# Refining a minibinder against a sugar phosphate isomerase/epimerase

The surface this binder covers is a largely nonpolar patch of helices and loops, bordered by a strand near the end of the target chain. The target is a sugar phosphate isomerase/epimerase from Pseudomonadota, possibly just one domain of it. The binder, 93 residues long, meets it mainly with its second and third strands and its first helix.

Target sequence: MRLSLCNEVLQPFDLARQCAFAKAVGYDGLEIAPFTLSEAPHRLSAAEIAAARRTVEDHGLAVTGLHWLLVTPPGLSVTSPDAAVRARTRDVLLGLLDLAAGLGARVMVHGSPAQRRPVGDQSHDDAWMRARDLFASLAPEAGARGLTYCLEPLAPPDNIFIETTPRRPGWSRRSAIRPSGP

Starting binder sequence: MIKVEVERDDNGDIVSIKITIELEDGRSKTIERRREGDDGILSEENLEEILDFAEEFAKLSNQSFMFVDPNEDPVMLEAKDGKLVLVRKRKKQ

Every structure and every change in binding described here is computed, not measured. Each design is compared with the reference, the best design up to that point, which is initially the starting binder.

## L60Y

Does L60Y leave predicted binding intact? No, it impairs it. L60, on the binder's first helix, rests against target loop residues P12 and F13. Tyrosine keeps P12 but loses F13, which suggests that its rigid ring fits this spot less well than leucine does. The reference keeps L60.

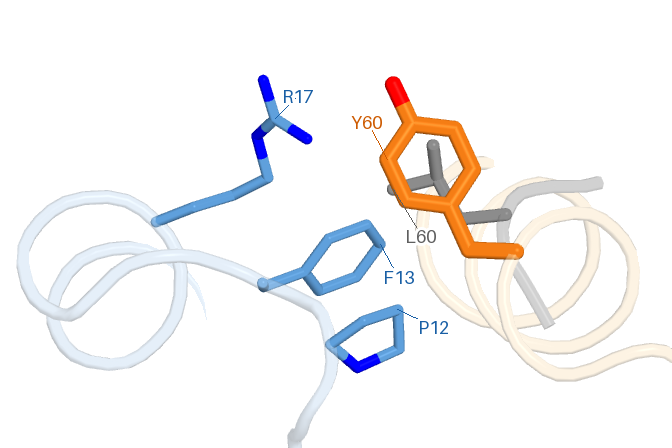
L60Y beside target P12, F13 and R17, with the old side chain in gray, the new one in orange and target residues in blue. The close-ups each come from a single predicted structure, whose polar contacts are dashed; some don't hold up in repeat predictions, and the text doesn't count them.

## S28T

What does S28T do to the modelled strength of the complex? It strengthens it. Neither serine nor threonine makes steady target contact from this position on the third strand, so the effect appears indirect. Binder R27 gains a salt bridge with target E8, and binder I19 and L23 now reach target V25 and V9, respectively. Binder R33 and I41 lose touch with target G26, and binder F53 with target R17.

Threonine branches at its beta carbon, next to the backbone, a shape that favors strands and may steady this one. S28T enters the reference.

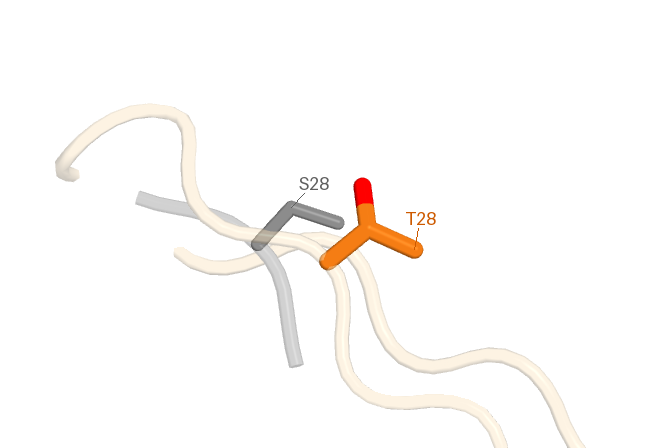
S28T, with no target residue close enough to be drawn.

## F53I

How does F53I change predicted binding? It erodes it. In the reference, F53 on the binder's helix lies against target F21. Isoleucine touches F13 and A20 as well, and binder I50 picks up target A24, so the contacts do not explain the decline. One possibility is that beta branching, welcome in a strand, is awkward in a helix. The mutation is dropped.

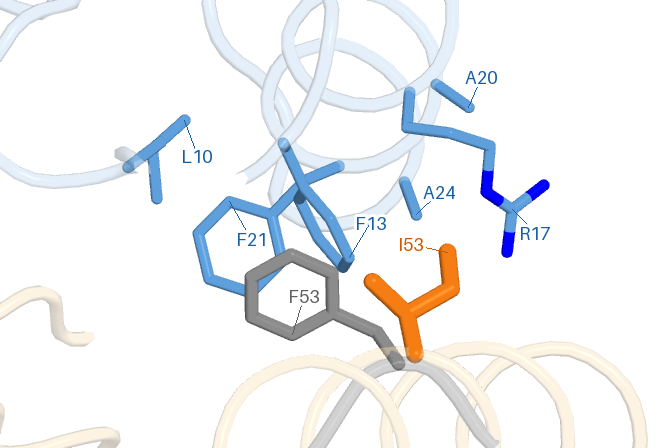
F53I among target L10, F13, R17, A20, F21 and A24.

## E56P

Is binding expected to survive E56P intact? No, it is severely impaired. E56, also on the helix, leans on target F13 and forms a salt bridge with target R17. With proline, the binder has no reliably predicted placement, so new contacts cannot be described. Proline removes the negative charge and lacks the backbone NH needed for helical hydrogen bonding, and either could contribute. E56 stays.

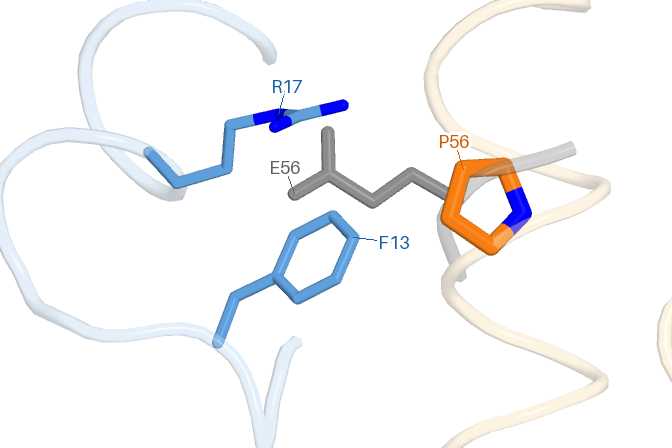
E56P next to target F13 and R17.

## R33Q

What does R33Q do to the computed strength of the complex? It weakens it. R33, on the third strand, hydrogen-bonds to the backbone of target V25. Glutamine preserves that bond and also nestles against V25. Nearby, binder I19 and I41 lose V25, while binder I31 gains target L5 and I41 gains target G26. These exchanges give no clear cause, though keeping the hydrogen bond is evidently not enough. The reference retains R33.

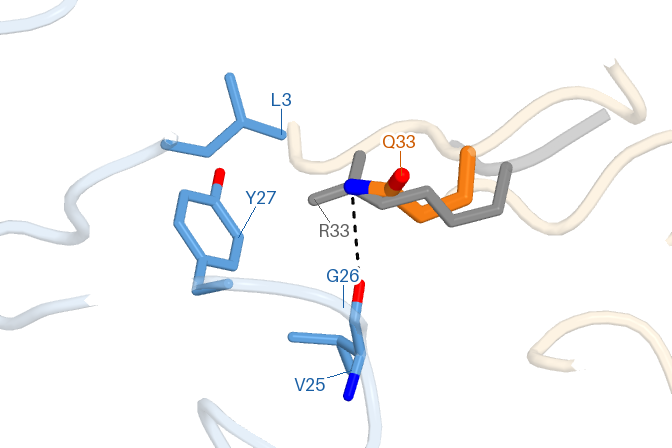
R33Q near target L3, V25, G26 and Y27.

## K29V and F57L

How do K29V and F57L together change predicted binding? They boost it. On the third strand, K29 only grazes target L5, V9 and Y27, whereas valine settles against V9 and I177. On the helix, F57 contacts target L10, P12 and F13, and leucine keeps P12 and F13. Elsewhere, binder T30 forms a backbone-to-backbone hydrogen bond with target A176, binder R33 hydrogen-bonds to target Y27, and binder F53 regains target R17.

Valine plausibly suits both the strand and its nonpolar neighbors, and leucine is comfortable in a helix. Since the mutations arrive together, neither can be given the credit alone. Both enter the reference.

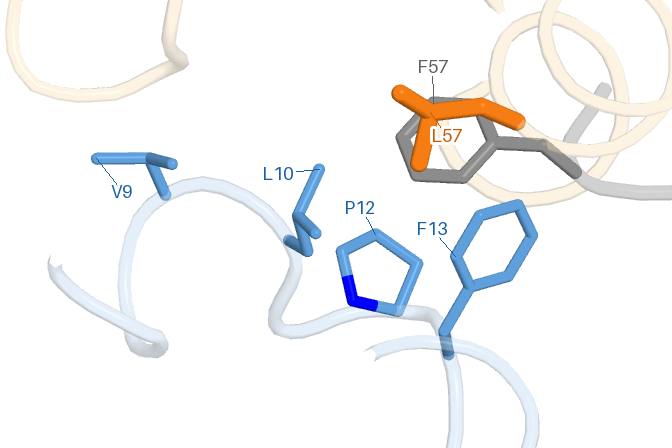
F57L, one of the two mutations, beside target V9, L10, P12 and F13.

## F53L

Does F53L leave modelled binding intact? Yes, and it improves it. In the current reference, binder F53 spreads across target F13, R17, A20, F21 and A24. Leucine touches only F13, A20 and F21, but the binder shifts and its L57 reaches target L10.

Isoleucine touched those same residues in an earlier design and fared worse than phenylalanine. The difference may lie in shape: leucine branches farther from the backbone, which suits a helix, and being smaller than phenylalanine it may let the helix seat better. F53L is carried forward.

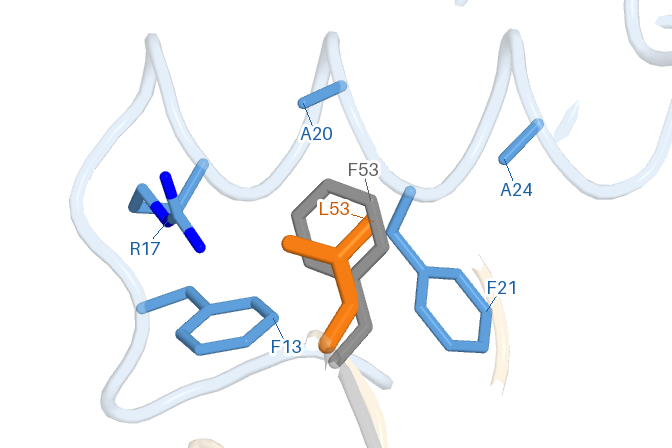
F53L facing target F13, R17, A20, F21 and A24.

## L57V

What does L57V do to the predicted strength of the complex? It weakens it greatly. Binder L57 spans target L10 and F13, but the shorter valine reaches only F13. The binder moves, its I41 loses target V25, and its N46 loses a hydrogen bond to the backbone of target A24, although binder R33 gains contact with V25. Short reach and beta branching within the helix probably both count against valine. L57 remains.

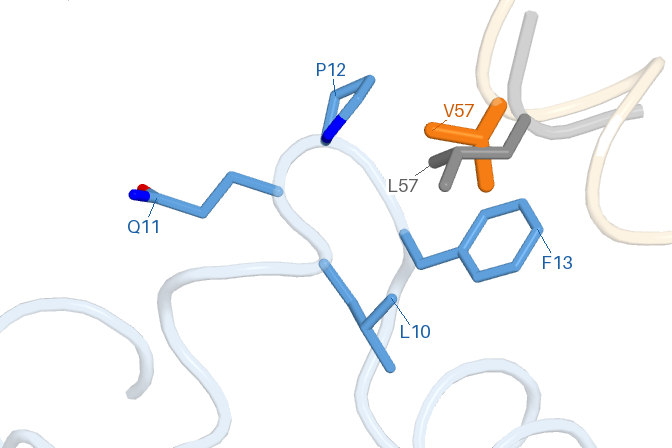
L57V alongside target L10, Q11, P12 and F13.

## E56R

How is E56R expected to change binding? It erodes it sharply. Arginine still touches target F13, as binder E56 does, but the salt bridge with target R17 gives way to two positive charges close together, and the binder shifts. Trading attraction for repulsion is the likely cause. The reference keeps E56.

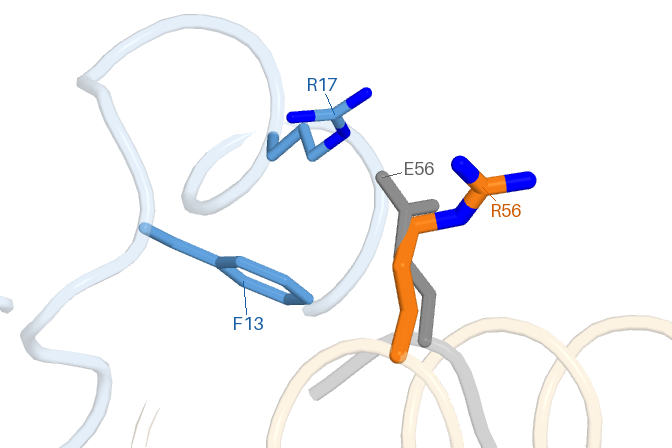
E56R with target F13 and R17.

## G26M and R27L

Do G26M and R27L together leave predicted binding intact? No, they impair it badly. Both sit on the binder's third strand. The backbone of binder G26 hydrogen-bonds with target S180, while R27 forms a salt bridge with target E8 and lies against W68. Neither replacement holds any steady target contact. As the binder shifts, its R33 trades packing against target Y27 for contact and a hydrogen bond with target G26.

Methionine may not tolerate the backbone shape that glycine allows, and leucine cannot pair with an acid, but their separate costs are unknown. Neither is kept.

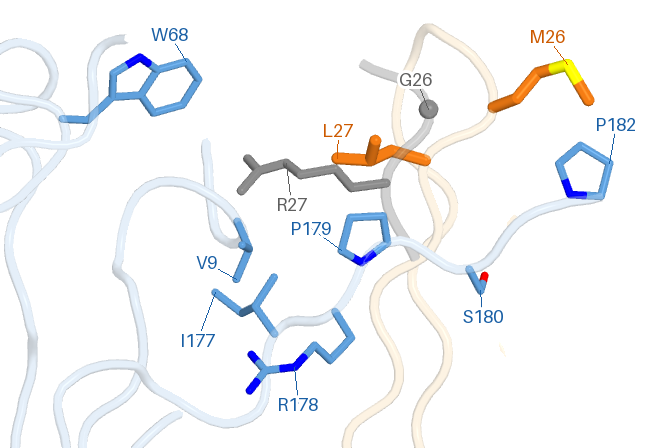
G26M and R27L near target V9, W68, I177, R178, P179, S180 and P182.

## E56Y

What does E56Y do to the modelled strength of the complex? It weakens it substantially. Tyrosine lies against both target F13 and R17 but cannot replace the salt bridge of binder E56. The binder shifts: its L57 exchanges target L10 for P12, its R33 loses packing on target Y27, and its I41 loses target V25.

Proline, arginine and tyrosine all do far worse here, which suggests that the negative charge opposite R17 matters, beyond simply avoiding repulsion. E56 is retained.

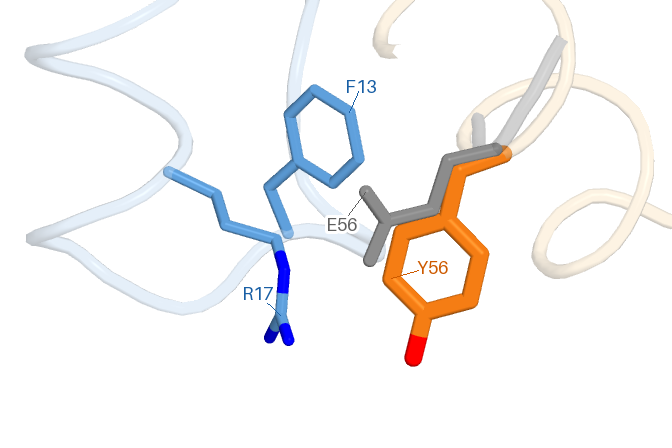
E56Y beside target F13 and R17.

## R27N

How does R27N change computed binding? It erodes it. Binder R27 reaches target E8 and W68, while the short, neutral asparagine makes no steady contact. The binder shifts, and its R33 gains a hydrogen bond to the backbone of target G26 but stops packing on target Y27.

With binder G26 unchanged this time, the result shows that replacing R27 can be costly by itself, probably because its length and charge serve both partners. The mutation is dropped.

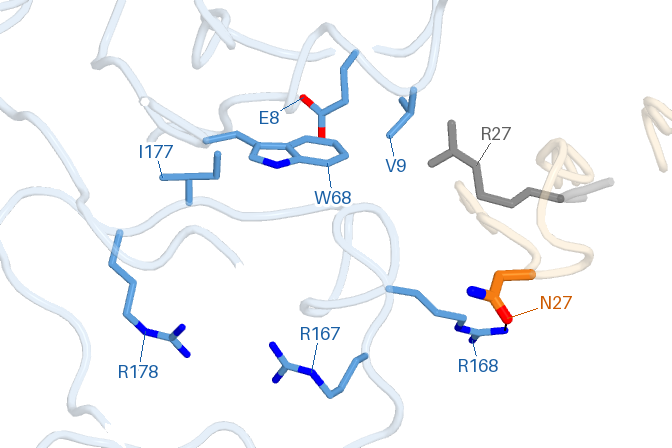
R27N with target E8, V9, W68, R167, R168, I177 and R178.

## N46F

Does N46F leave predicted binding intact? No, it impairs it severely. N46, on the binder's helix, touches target A24 and hydrogen-bonds to its backbone. Phenylalanine still touches A24, but its ring cannot make that bond. The binder shifts, and its R33, I41 and L53 lose packing against target Y27, V25 and A20, respectively. The small polar side chain seems to help position the helix in a way that bulk cannot. N46 stays.

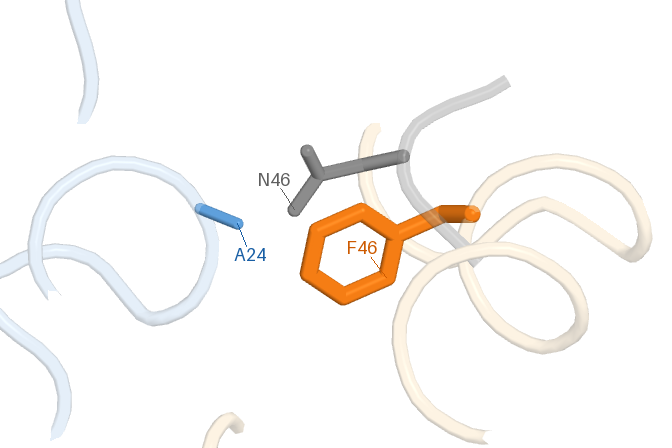
N46F next to target A24.

## T28Y

What is T28Y expected to do to the strength of the complex? It weakens it. In the current reference, binder T28 pairs backbone to backbone with target R178. Tyrosine loses this hydrogen bond and leans on target S180 instead. In the shifted complex, binder R27 loses its salt bridge with target E8, binder I31 loses target V25, and binder R33 moves from target Y27 toward target G26.

Tyrosine has the same backbone groups as threonine, so its bulk probably pushes the strands out of alignment. The reference keeps T28.

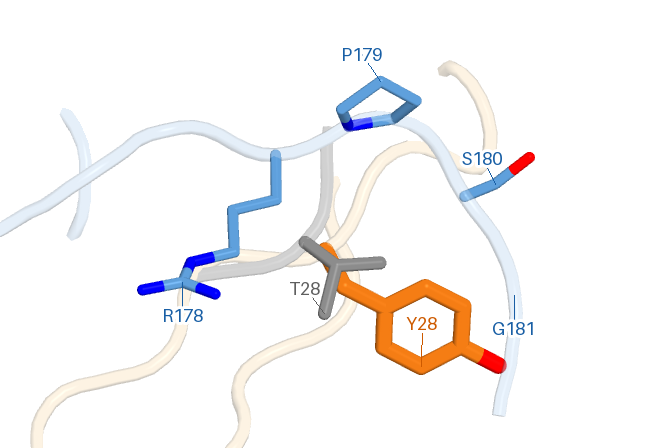
T28Y near target R178, P179, S180 and G181.

## L53V

How does L53V change predicted binding? It erodes it heavily. Binder L53 contacts target F13, A20 and F21, whereas valine reaches only F21 and the binder shifts. Valine is beta-branched like isoleucine and also shorter, so it probably both suits the helix poorly and underfills the space. L53 is retained.

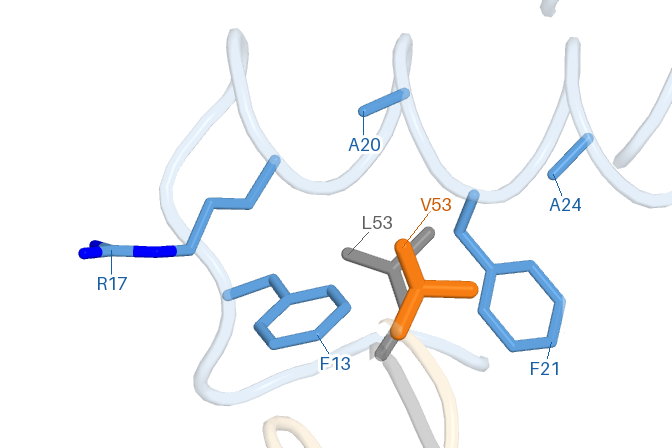
L53V facing target F13, R17, A20, F21 and A24.

## The resulting design

The best design overall carries S28T, K29V, F53L and F57L. It is predicted to bind far better than the starting binder, and its interface is modelled with confidence.

Final binder sequence: MIKVEVERDDNGDIVSIKITIELEDGRTVTIERRREGDDGILSEENLEEILDLAEELAKLSNQSFMFVDPNEDPVMLEAKDGKLVLVRKRKKQ

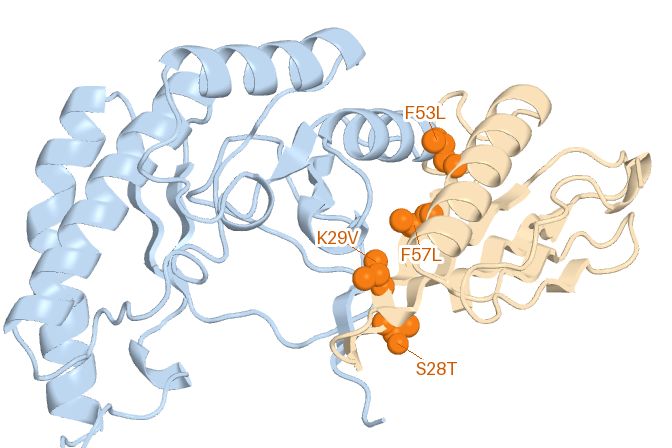
The whole final complex, with the target in pale blue, the binder in pale orange and side chains that differ from the start as orange spheres.

## What this target wants from a binder

The predictions favor a helix that presents leucines at binder positions 53, 57 and 60 to the nonpolar patch formed by target L10, F13, A20 and F21. They disfavor isoleucine or valine at 53, valine at 57 and tyrosine at 60. Two polar residues flank the patch: binder E56 supplies a negative charge for target R17, and binder N46 hydrogen-bonds to the backbone of target A24. Removing the charge at 56 or placing an aromatic ring at 46 carries a large predicted cost.

They also favor a strand that pairs through binder G26, T28 and T30 with target S180, R178 and A176. Threonine is preferred to serine or tyrosine at 28. Valine at 29 fits against target V9, though its benefit is seen only together with F57L, just as methionine at 26 is disfavored only together with R27L. Long, positively charged arginines are favored over shorter neutral residues at binder position 27, reaching target E8 and W68, and at 33, reaching target V25 and Y27.

Binder I19, I31, I41 and I50 complete the nonpolar cover over target V25, although none is varied here. Across the interface, the predictions favor side chains that suit their own helix or strand and preserve the polar pairings, over those that merely touch more of the target.